The site on this bacterial acyl-CoA thioesterase poses a mixed chemical problem. An exposed strand edge offers backbone hydrogen bonds among largely hydrophobic side chains, while the neighbouring helix presents bare glycine backbone and a charged aspartate. A binder must cover the nonpolar surface without leaving polar groups buried and unpaired. Every structure and binding outcome here is computed, not measured.

Target sequence: MKKTTKQASQRSPAERPDRTGPAADAFPRDQIPSIRRVMMPRDTNAFGTIFGGVILSEIDLAAAVEAHRHHAGRLVTVAMDGVVFRAPVHVGDCVSFYTETLRVGRTSVRVKIRVWAEARFSTGKEVFVTEAEATMVAVNESGEKVPLRPKGR

Starting minibinder, 72 residues: SRRFLLERMEVRDERTGRTAALDLRIRPRDLEEYERFRRELLPAVDRLLLEAFGDPAPPYRVRIRFEFVKEN

Predicted structure:
Amino acid sequence: MKKTTKQASQRSPAERPDRTGPAADAFPRDQIPSIRRVMMPRDTNAFGTIFGGVILSEIDLAAAVEAHRHHAGRLVTVAMDGVVFRAPVHVGDCVSFYTETLRVGRTSVRVKIRVWAEARFSTGKEVFVTEAEATMVAVNESGEKVPLRPKGR
Amino acid sequence: SRRFLLERMEVRDERTGRTAALDLRIRPRDLEEYERFRRELLPAVDRLLLEAFGDPAPPYRVRIRFEFVKEN
């Protein structure tokens, strides 16, 4: 029996050019996030949404978690780009930070981070919050770039 | 010689295309100070959005540039 290539025909309204990021059906249900946390009242601004800086700080930590899969030493973040905040986050939201290694170079790791929220009181629908790319570089104690040293070697 | 430089944070309001930036020009003395300043920089996005656009609501884009090189 042939299976349809529904992946190629799954263009939904959420893919329209004038709209935000991926629809909820792109939520990575079968992946374990690098970080998952519930947003607390102390994390909110005067407008009732979670500070963007709080989310950025978690993105930075999530990138480090992913990059450490490739290096048994010290890594530092040297770039964060492609950061697009698409939706607000609110107190009580459960926010998950998914990571993926994009490239492993001689001294660096490039990581993709995707952030999803399950909105409180909105029946558990997942909302895409933001994405980012980060570059992590292996360094010695004096801050010099060193080659990546895979774990177990 | 200079090893570390925390240079700039930029934001772009995706609704209007307006941009704003914070020029930092911080030269940490060592790696520990670099990491501390870098982490302290991230909350500045909220102040920059408020001061420049009056509204920190999405959608917006952020770019943060660090210069991390040993110069000798």

The binder's third strand pairs with the target's strand edge, and its helix lies across target G52 to D60. Each candidate carries substitutions in the template, the best binder so far, and is compared with it.

## Candidate 1

The substitutions are R to S at position 38, D to R at 46, L to V at 50 and V to F at 62. The predicted effect is strongly negative, and no reliable complex emerges. In the template, binder R38 forms a salt bridge with target D60, and binder D46 hydrogen-bonds to the backbone of target G52 and G53. Removing one charge and reversing the other probably disrupts both interactions.

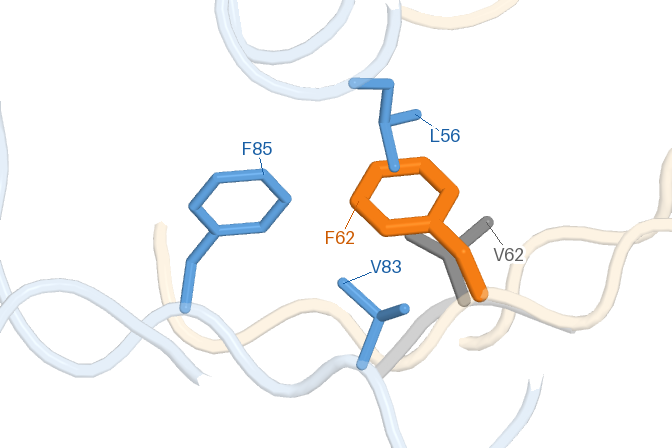
V to F at position 62 near target L56, V83 and F85, with the old side chain gray, the new one orange and target residues blue. Here and below, any dashes link polar atoms that lie close in one sampled model; some don't hold up in repeat predictions, and the text doesn't count them.

## Candidate 2

Changing E to F at position 32, Y to I at 34, R to K at 38 and D to E at 46 has a strongly negative predicted effect, leaving the binder's placement uncertain. Positions 38 and 46 keep their charges, so side-chain geometry may matter. However, isoleucine also lacks the hydroxyl with which binder Y34 can bond to the backbone of target T77.

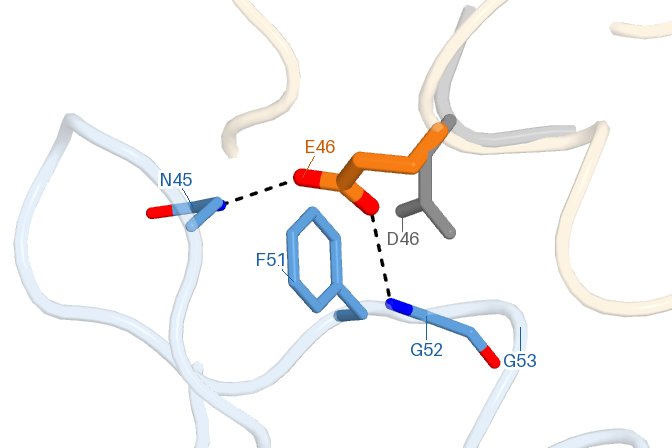
D to E at position 46, beside target F51, G52 and G53.

## Candidate 3

This candidate combines D to Q at position 46, Y to V at 60, F to Y at 68 and K to Y at 70. Its predicted effect is sharply negative. With no dependable structure, we can only suspect the missing carboxylate at 46, the ring that lay against target F85, or the lysine that paired with target E144.

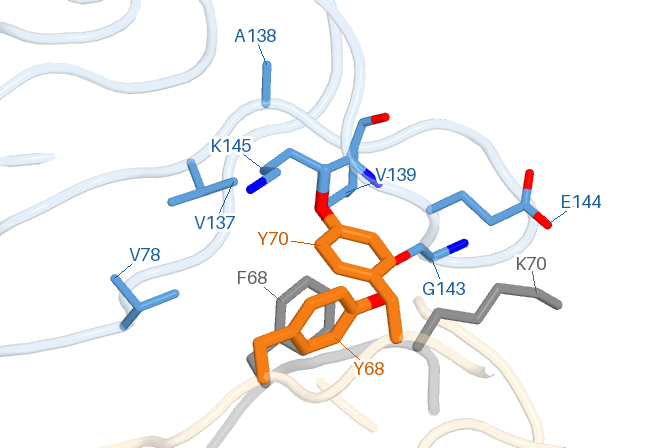
F to Y at position 68 and K to Y at 70, near target V78, V139, G143 and E144.

## Candidate 4

For R to Y at position 38, Y to M at 60 and R to V at 61, the predicted effect is strongly negative, and the binding mode is unresolved. Tyrosine cannot replace the salt bridge to target D60, and the other substitutions alter side chains that covered target F85 and V84.

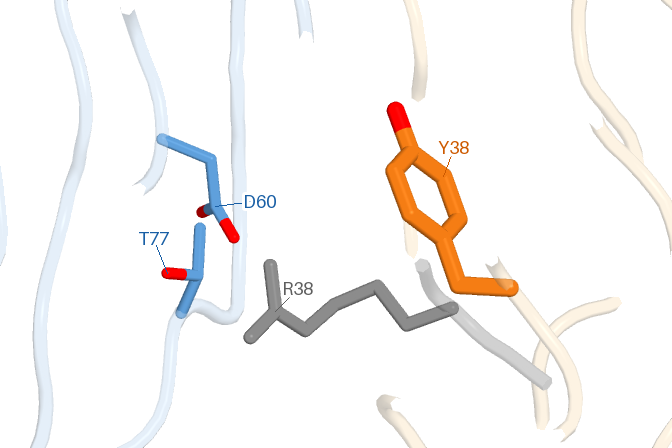
R to Y at position 38, overlaid on the template's pose, with target D60 and T77.

## Candidate 5

F to Y at position 4, D to N at 46 and P to D at 58 give a large negative predicted effect, with no trustworthy pose. Asparagine keeps aspartate's shape but not its charge. Binder P58 rested against target F85 through P88, where a charged replacement may be costly to bury.

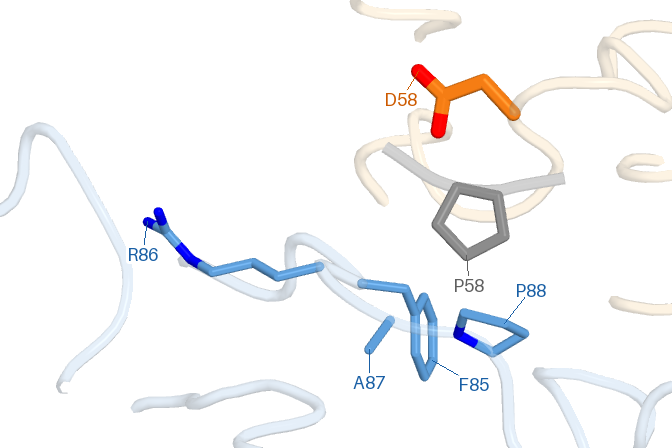
P to D at position 58, alongside target F85, R86, A87 and P88.

## Candidate 6

With L to F at position 31, V to Q at 45 and L to I at 50, the predicted effect is strongly negative. Binder F31 retains leucine's contacts with target R74, V76 and V139. Binder Q45, however, loses target G52 and only grazes L56, while binder I50 leaves target F47. Lost hydrophobic packing is a plausible cause.

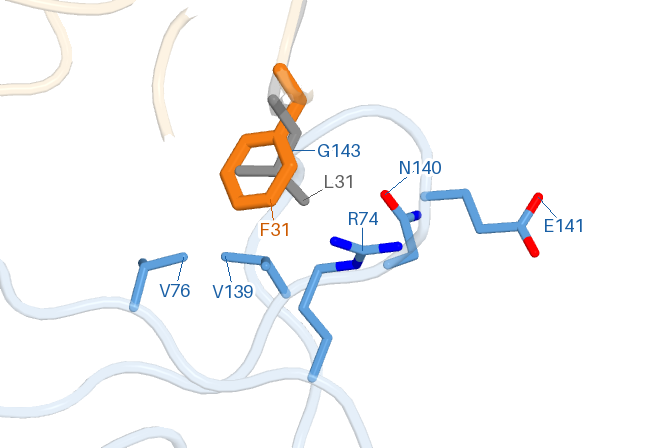
L to F at position 31, among target R74, V76 and V139.

## Candidate 7

A single substitution, L to S at position 42, has a strongly negative predicted effect. The leucine sat against target L56 and S57, and with serine the binder cannot be placed reliably. This isolated change suggests that the interface depends on nonpolar bulk here.

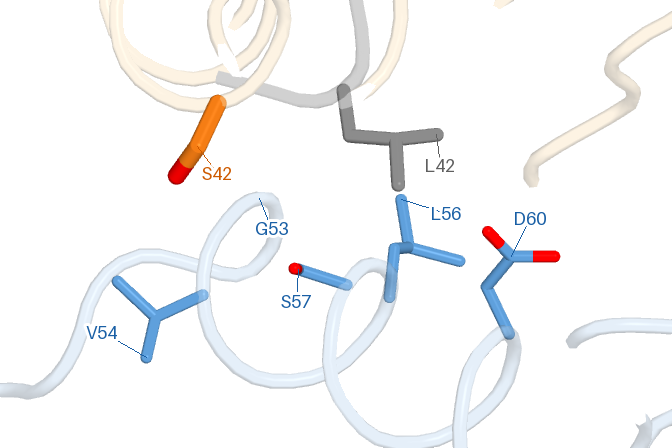
L to S at position 42, facing target L56, S57 and D60.

## Candidate 8

A single substitution, P to F at position 43, has a positive predicted effect. Proline hardly reached target G53, whereas phenylalanine covers target G53, V54 and S57. Binder L42 also gains contact with target D60 and M80, although contacts with target V76 and V139 slip elsewhere. The ring probably fills unused space, and removing proline may steady the helix. This candidate becomes the template.

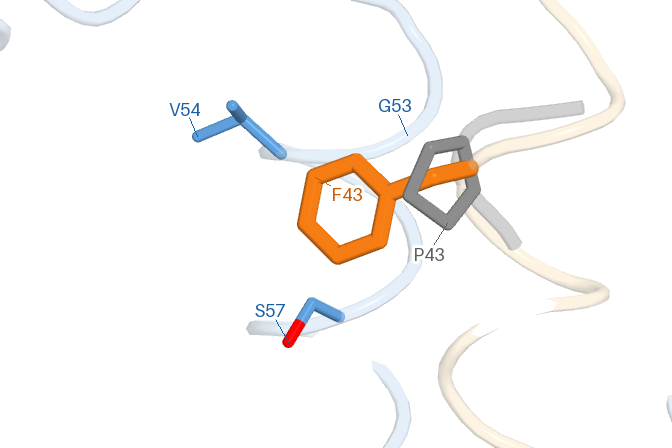
P to F at position 43, with target G53, V54 and S57.

## Candidate 9

Next come D to V at position 46, Y to W at 60 and V to F at 62. The predicted effect is heavily negative, and no convincing complex forms. Valine's side chain cannot accept hydrogen bonds from target G52 and G53, and the larger rings may crowd target V83 and F85.

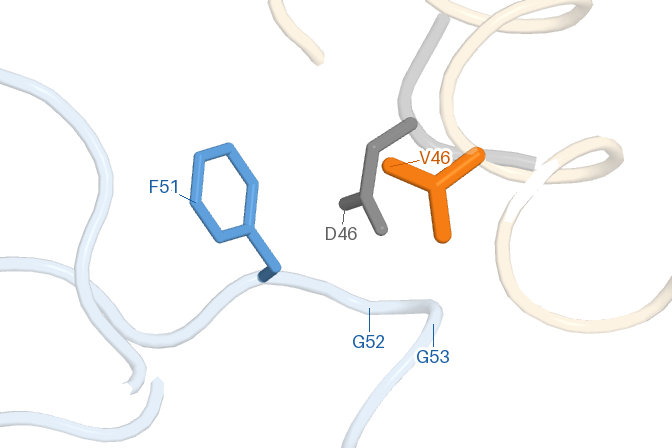
D to V at position 46, next to target F51, G52 and G53.

## Candidate 10

Together, L to D at position 31, R to Q at 38, V to A at 45 and L to K at 50 have a strongly negative predicted effect. The binder shifts, and its D31 trades leucine's packing for a salt bridge with target R74. That apparently cannot compensate as position 38 loses its bridge to target D60, and positions 45 and 50 let go of target L56 and F47.

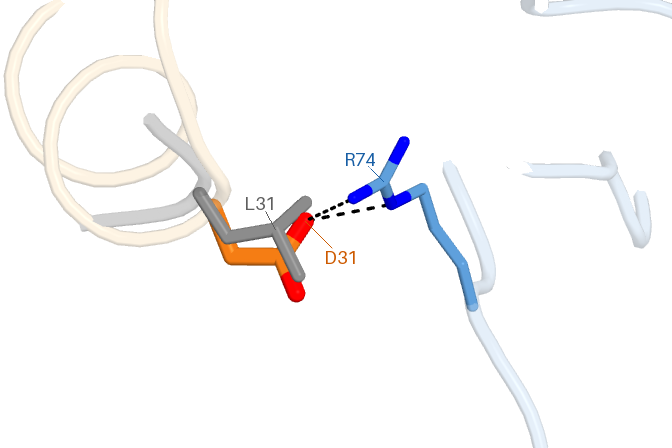
L to D at position 31 near target R74, with the old binder overlaid on the new pose.

## Candidate 11

The predicted effect of R to H at position 38, R to S at 39, V to Q at 45 and P to L at 56 is strongly negative. Both template arginines formed salt bridges with target D60, and histidine offers only a hydrogen bond and packing in their place. Binder L56 also loses target F47. These losses seem to outweigh a new bond from binder Q45 to the backbone of target G53.

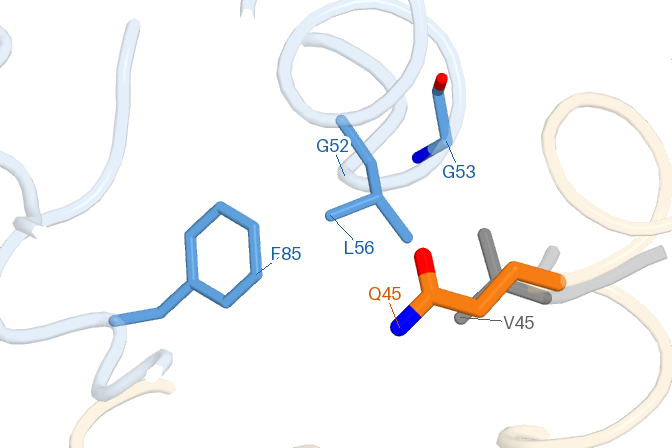
V to Q at position 45, near target G52, G53 and L56.

## Candidate 12

Substituting L to W at position 31, R to D at 39 and Y to E at 60 has a sharply negative predicted effect, without a credible pose. Binder D39 probably repels target D60, the arginine's former partner. Tryptophan may also crowd target R74 and V139, and glutamate is a poor companion for target F85.

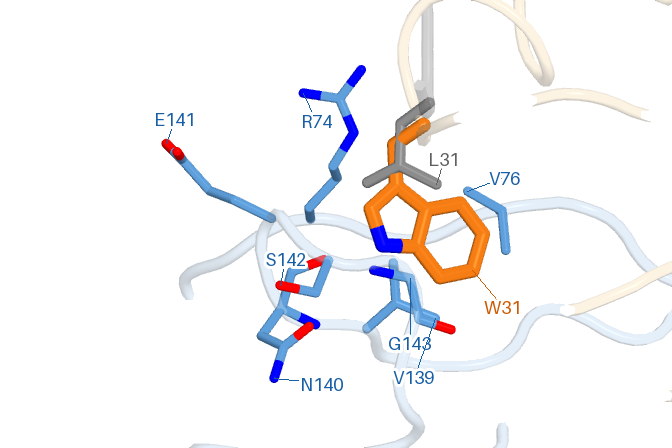
L to W at position 31, overlaid on the template's pose, among target R74, V76 and V139.

## Candidate 13

Here the substitutions are L to I at position 50, R to L at 61 and R to Q at 63, and the predicted effect is strongly negative. Binder I50 still meets target F47, and binder L61 keeps target V84 while adding G82. Other contacts come and go, but do not clearly explain so large a drop.

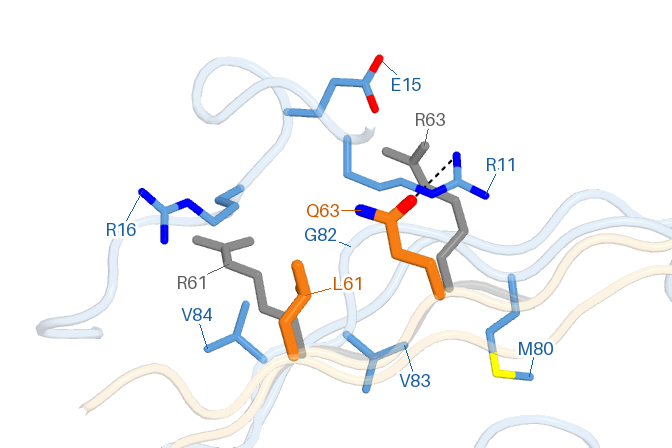
R to L at position 61 and R to Q at 63, near target M80, G82 and V84.

## Candidate 14

R to E at position 12, P to M at 56, R to F at 61 and F to I at 66 produce a negative predicted effect. The binder moves and engages the target's N-terminal region, with binder E12 pairing with target R16. Meanwhile, binder M56 exchanges target F47 for N45, and binder R38 loses its hydrogen bond to target T77. The new contacts may come at the original site's expense.

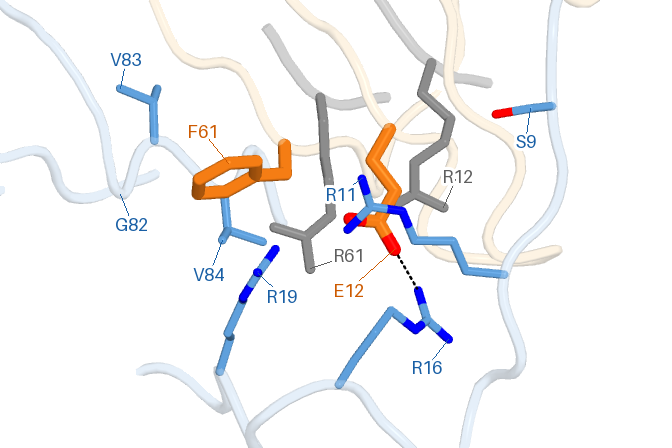
R to F at position 61 and R to E at 12, with target R16, R19, G82 and V84.

## Candidate 15

For F to I at position 43, R to V at 61 and I to V at 64, the predicted effect is strongly negative. Binder I43 only brushes the helix surface that phenylalanine covered. Binder V64 keeps its backbone bond to target M80 but loses the packing there. Both smaller side chains probably leave gaps, though position 61 may also contribute.

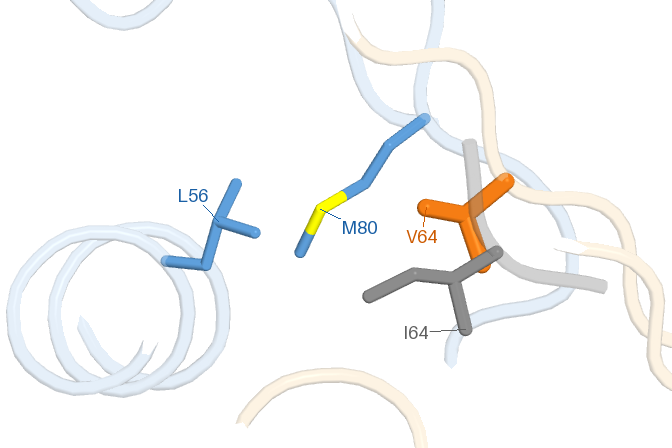
I to V at position 64, near target L56 and M80.

## Candidate 16

This candidate carries R to P at position 39, F to H at 43, R to Y at 47 and R to E at 61. The predicted effect is negative. Proline removes a salt bridge to target D60 and may distort the helix, while histidine keeps target G53 and V54 but loses S57. Binder Y47 makes no lasting contact, and binder E61 still touches target V84.

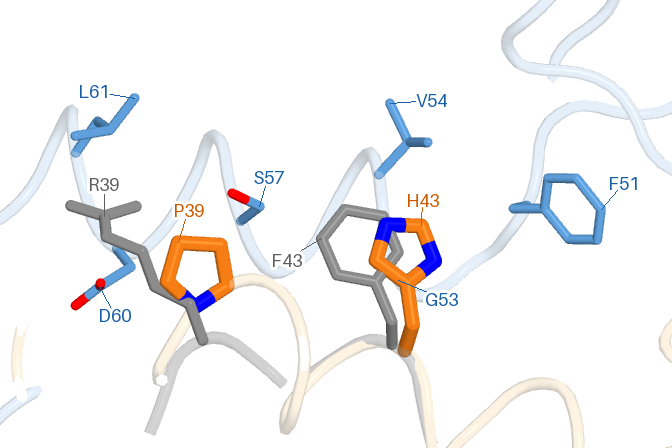
F to H at position 43 and R to P at 39, facing target G53, V54, S57 and D60.

## Candidate 17

Changing L to F at position 31, E to D at 32, F to W at 66 and F to Y at 68 has a positive predicted effect. Binder W66 keeps the backbone bond to target V78 and extends its packing to target T77, A79 and M80. Binder F31 gains target V76 while losing E141. Broader aromatic coverage plausibly offsets the lost bond from binder Y34 to target T77, but no substitution is isolated. All four enter the template.

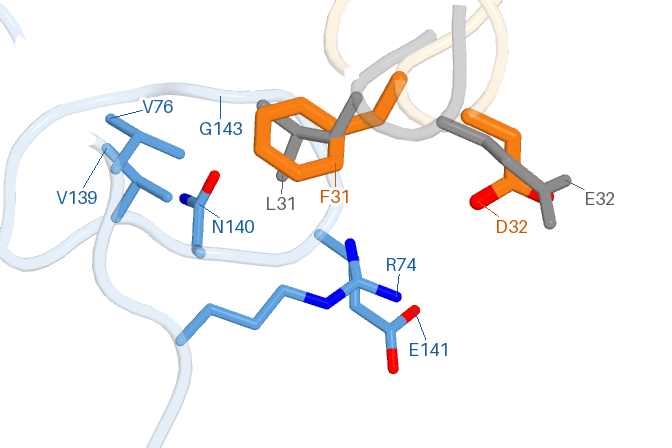
L to F at position 31 and E to D at 32, near target R74, V76 and V139.

## Candidate 18

On its own, R to K at position 61 has a strongly negative predicted effect. Lysine keeps target V84 and adds G82, so local contacts do not explain the result. Farther away, binder R3, R39 and L42 lose interactions with target E144, S57 and M80, respectively. Positive charge alone appears insufficient here.

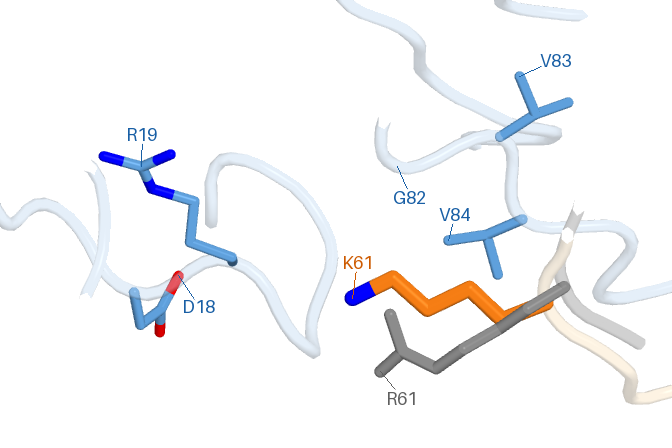
R to K at position 61, with target D18, R19, G82 and V84.

## Candidate 19

With E to L at position 14, P to V at 28 and A to L at 44, the predicted effect is positive. None of the old residues held a steady target contact, and among the new ones only L14 grazes target V84. The contacts leave the gain unexplained, though the binder's own fold may benefit. All three are kept.

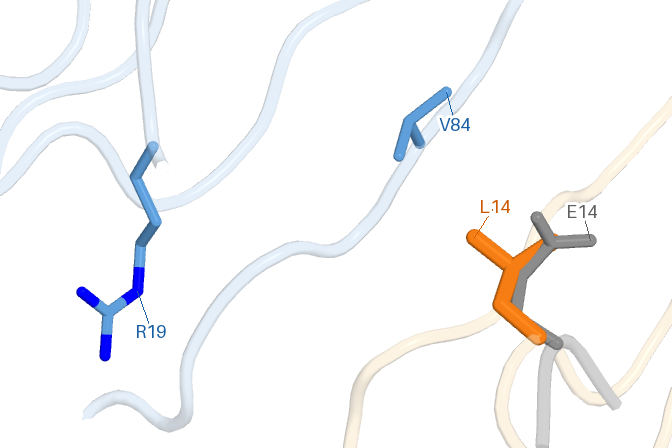
E to L at position 14, near target R19 and V84.

## The resulting design

Candidate 19 is the best overall, and it includes the substitutions of candidates 8 and 17. Relative to the start, the combined predicted effect is strongly positive, and the interface is modelled with confidence.

Final sequence: SRRFLLERMEVRDLRTGRTAALDLRIRVRDFDEYERFRRELLFLVDRLLLEAFGDPAPPYRVRIRWEYVKEN

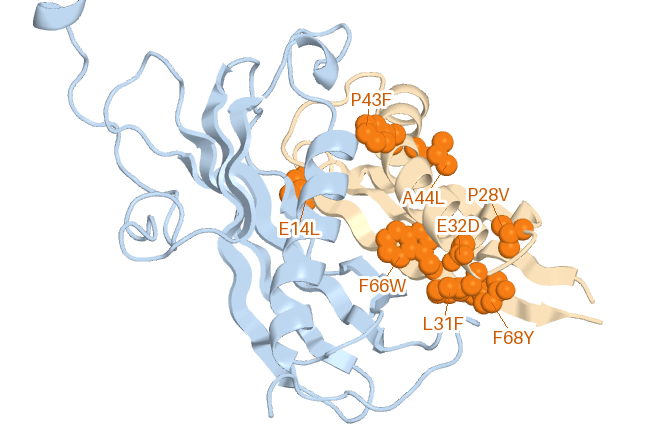
The whole final complex, with the target pale blue, the binder pale orange and side chains that differ from the start as orange spheres.

Along the binder's helix, the predictions favor arginines at 38 and 39 to pair with target D60, and aspartate at 46 to accept backbone hydrogen bonds from target G52 and G53. Every candidate altering these positions fares worse, although always with other substitutions present. Between them, the predictions favor leucine at 42 and phenylalanine at 43, each supported by a single substitution. Nonpolar binder V45, L50 and P56 extend the packing over target L56 and F47.

Along the strand, binder positions 60, 62, 64 and 66 pair with the backbone of target F85, V83, M80 and V78. The favored design has tryptophan at 66 and phenylalanine at 31 covering the nearby hydrophobic surface, and it retains arginine at 61. The predictions argue against shrinking the packing residues or making them polar, removing the charges around target D60, and assuming that a similar side chain, such as lysine for arginine, is a safe exchange.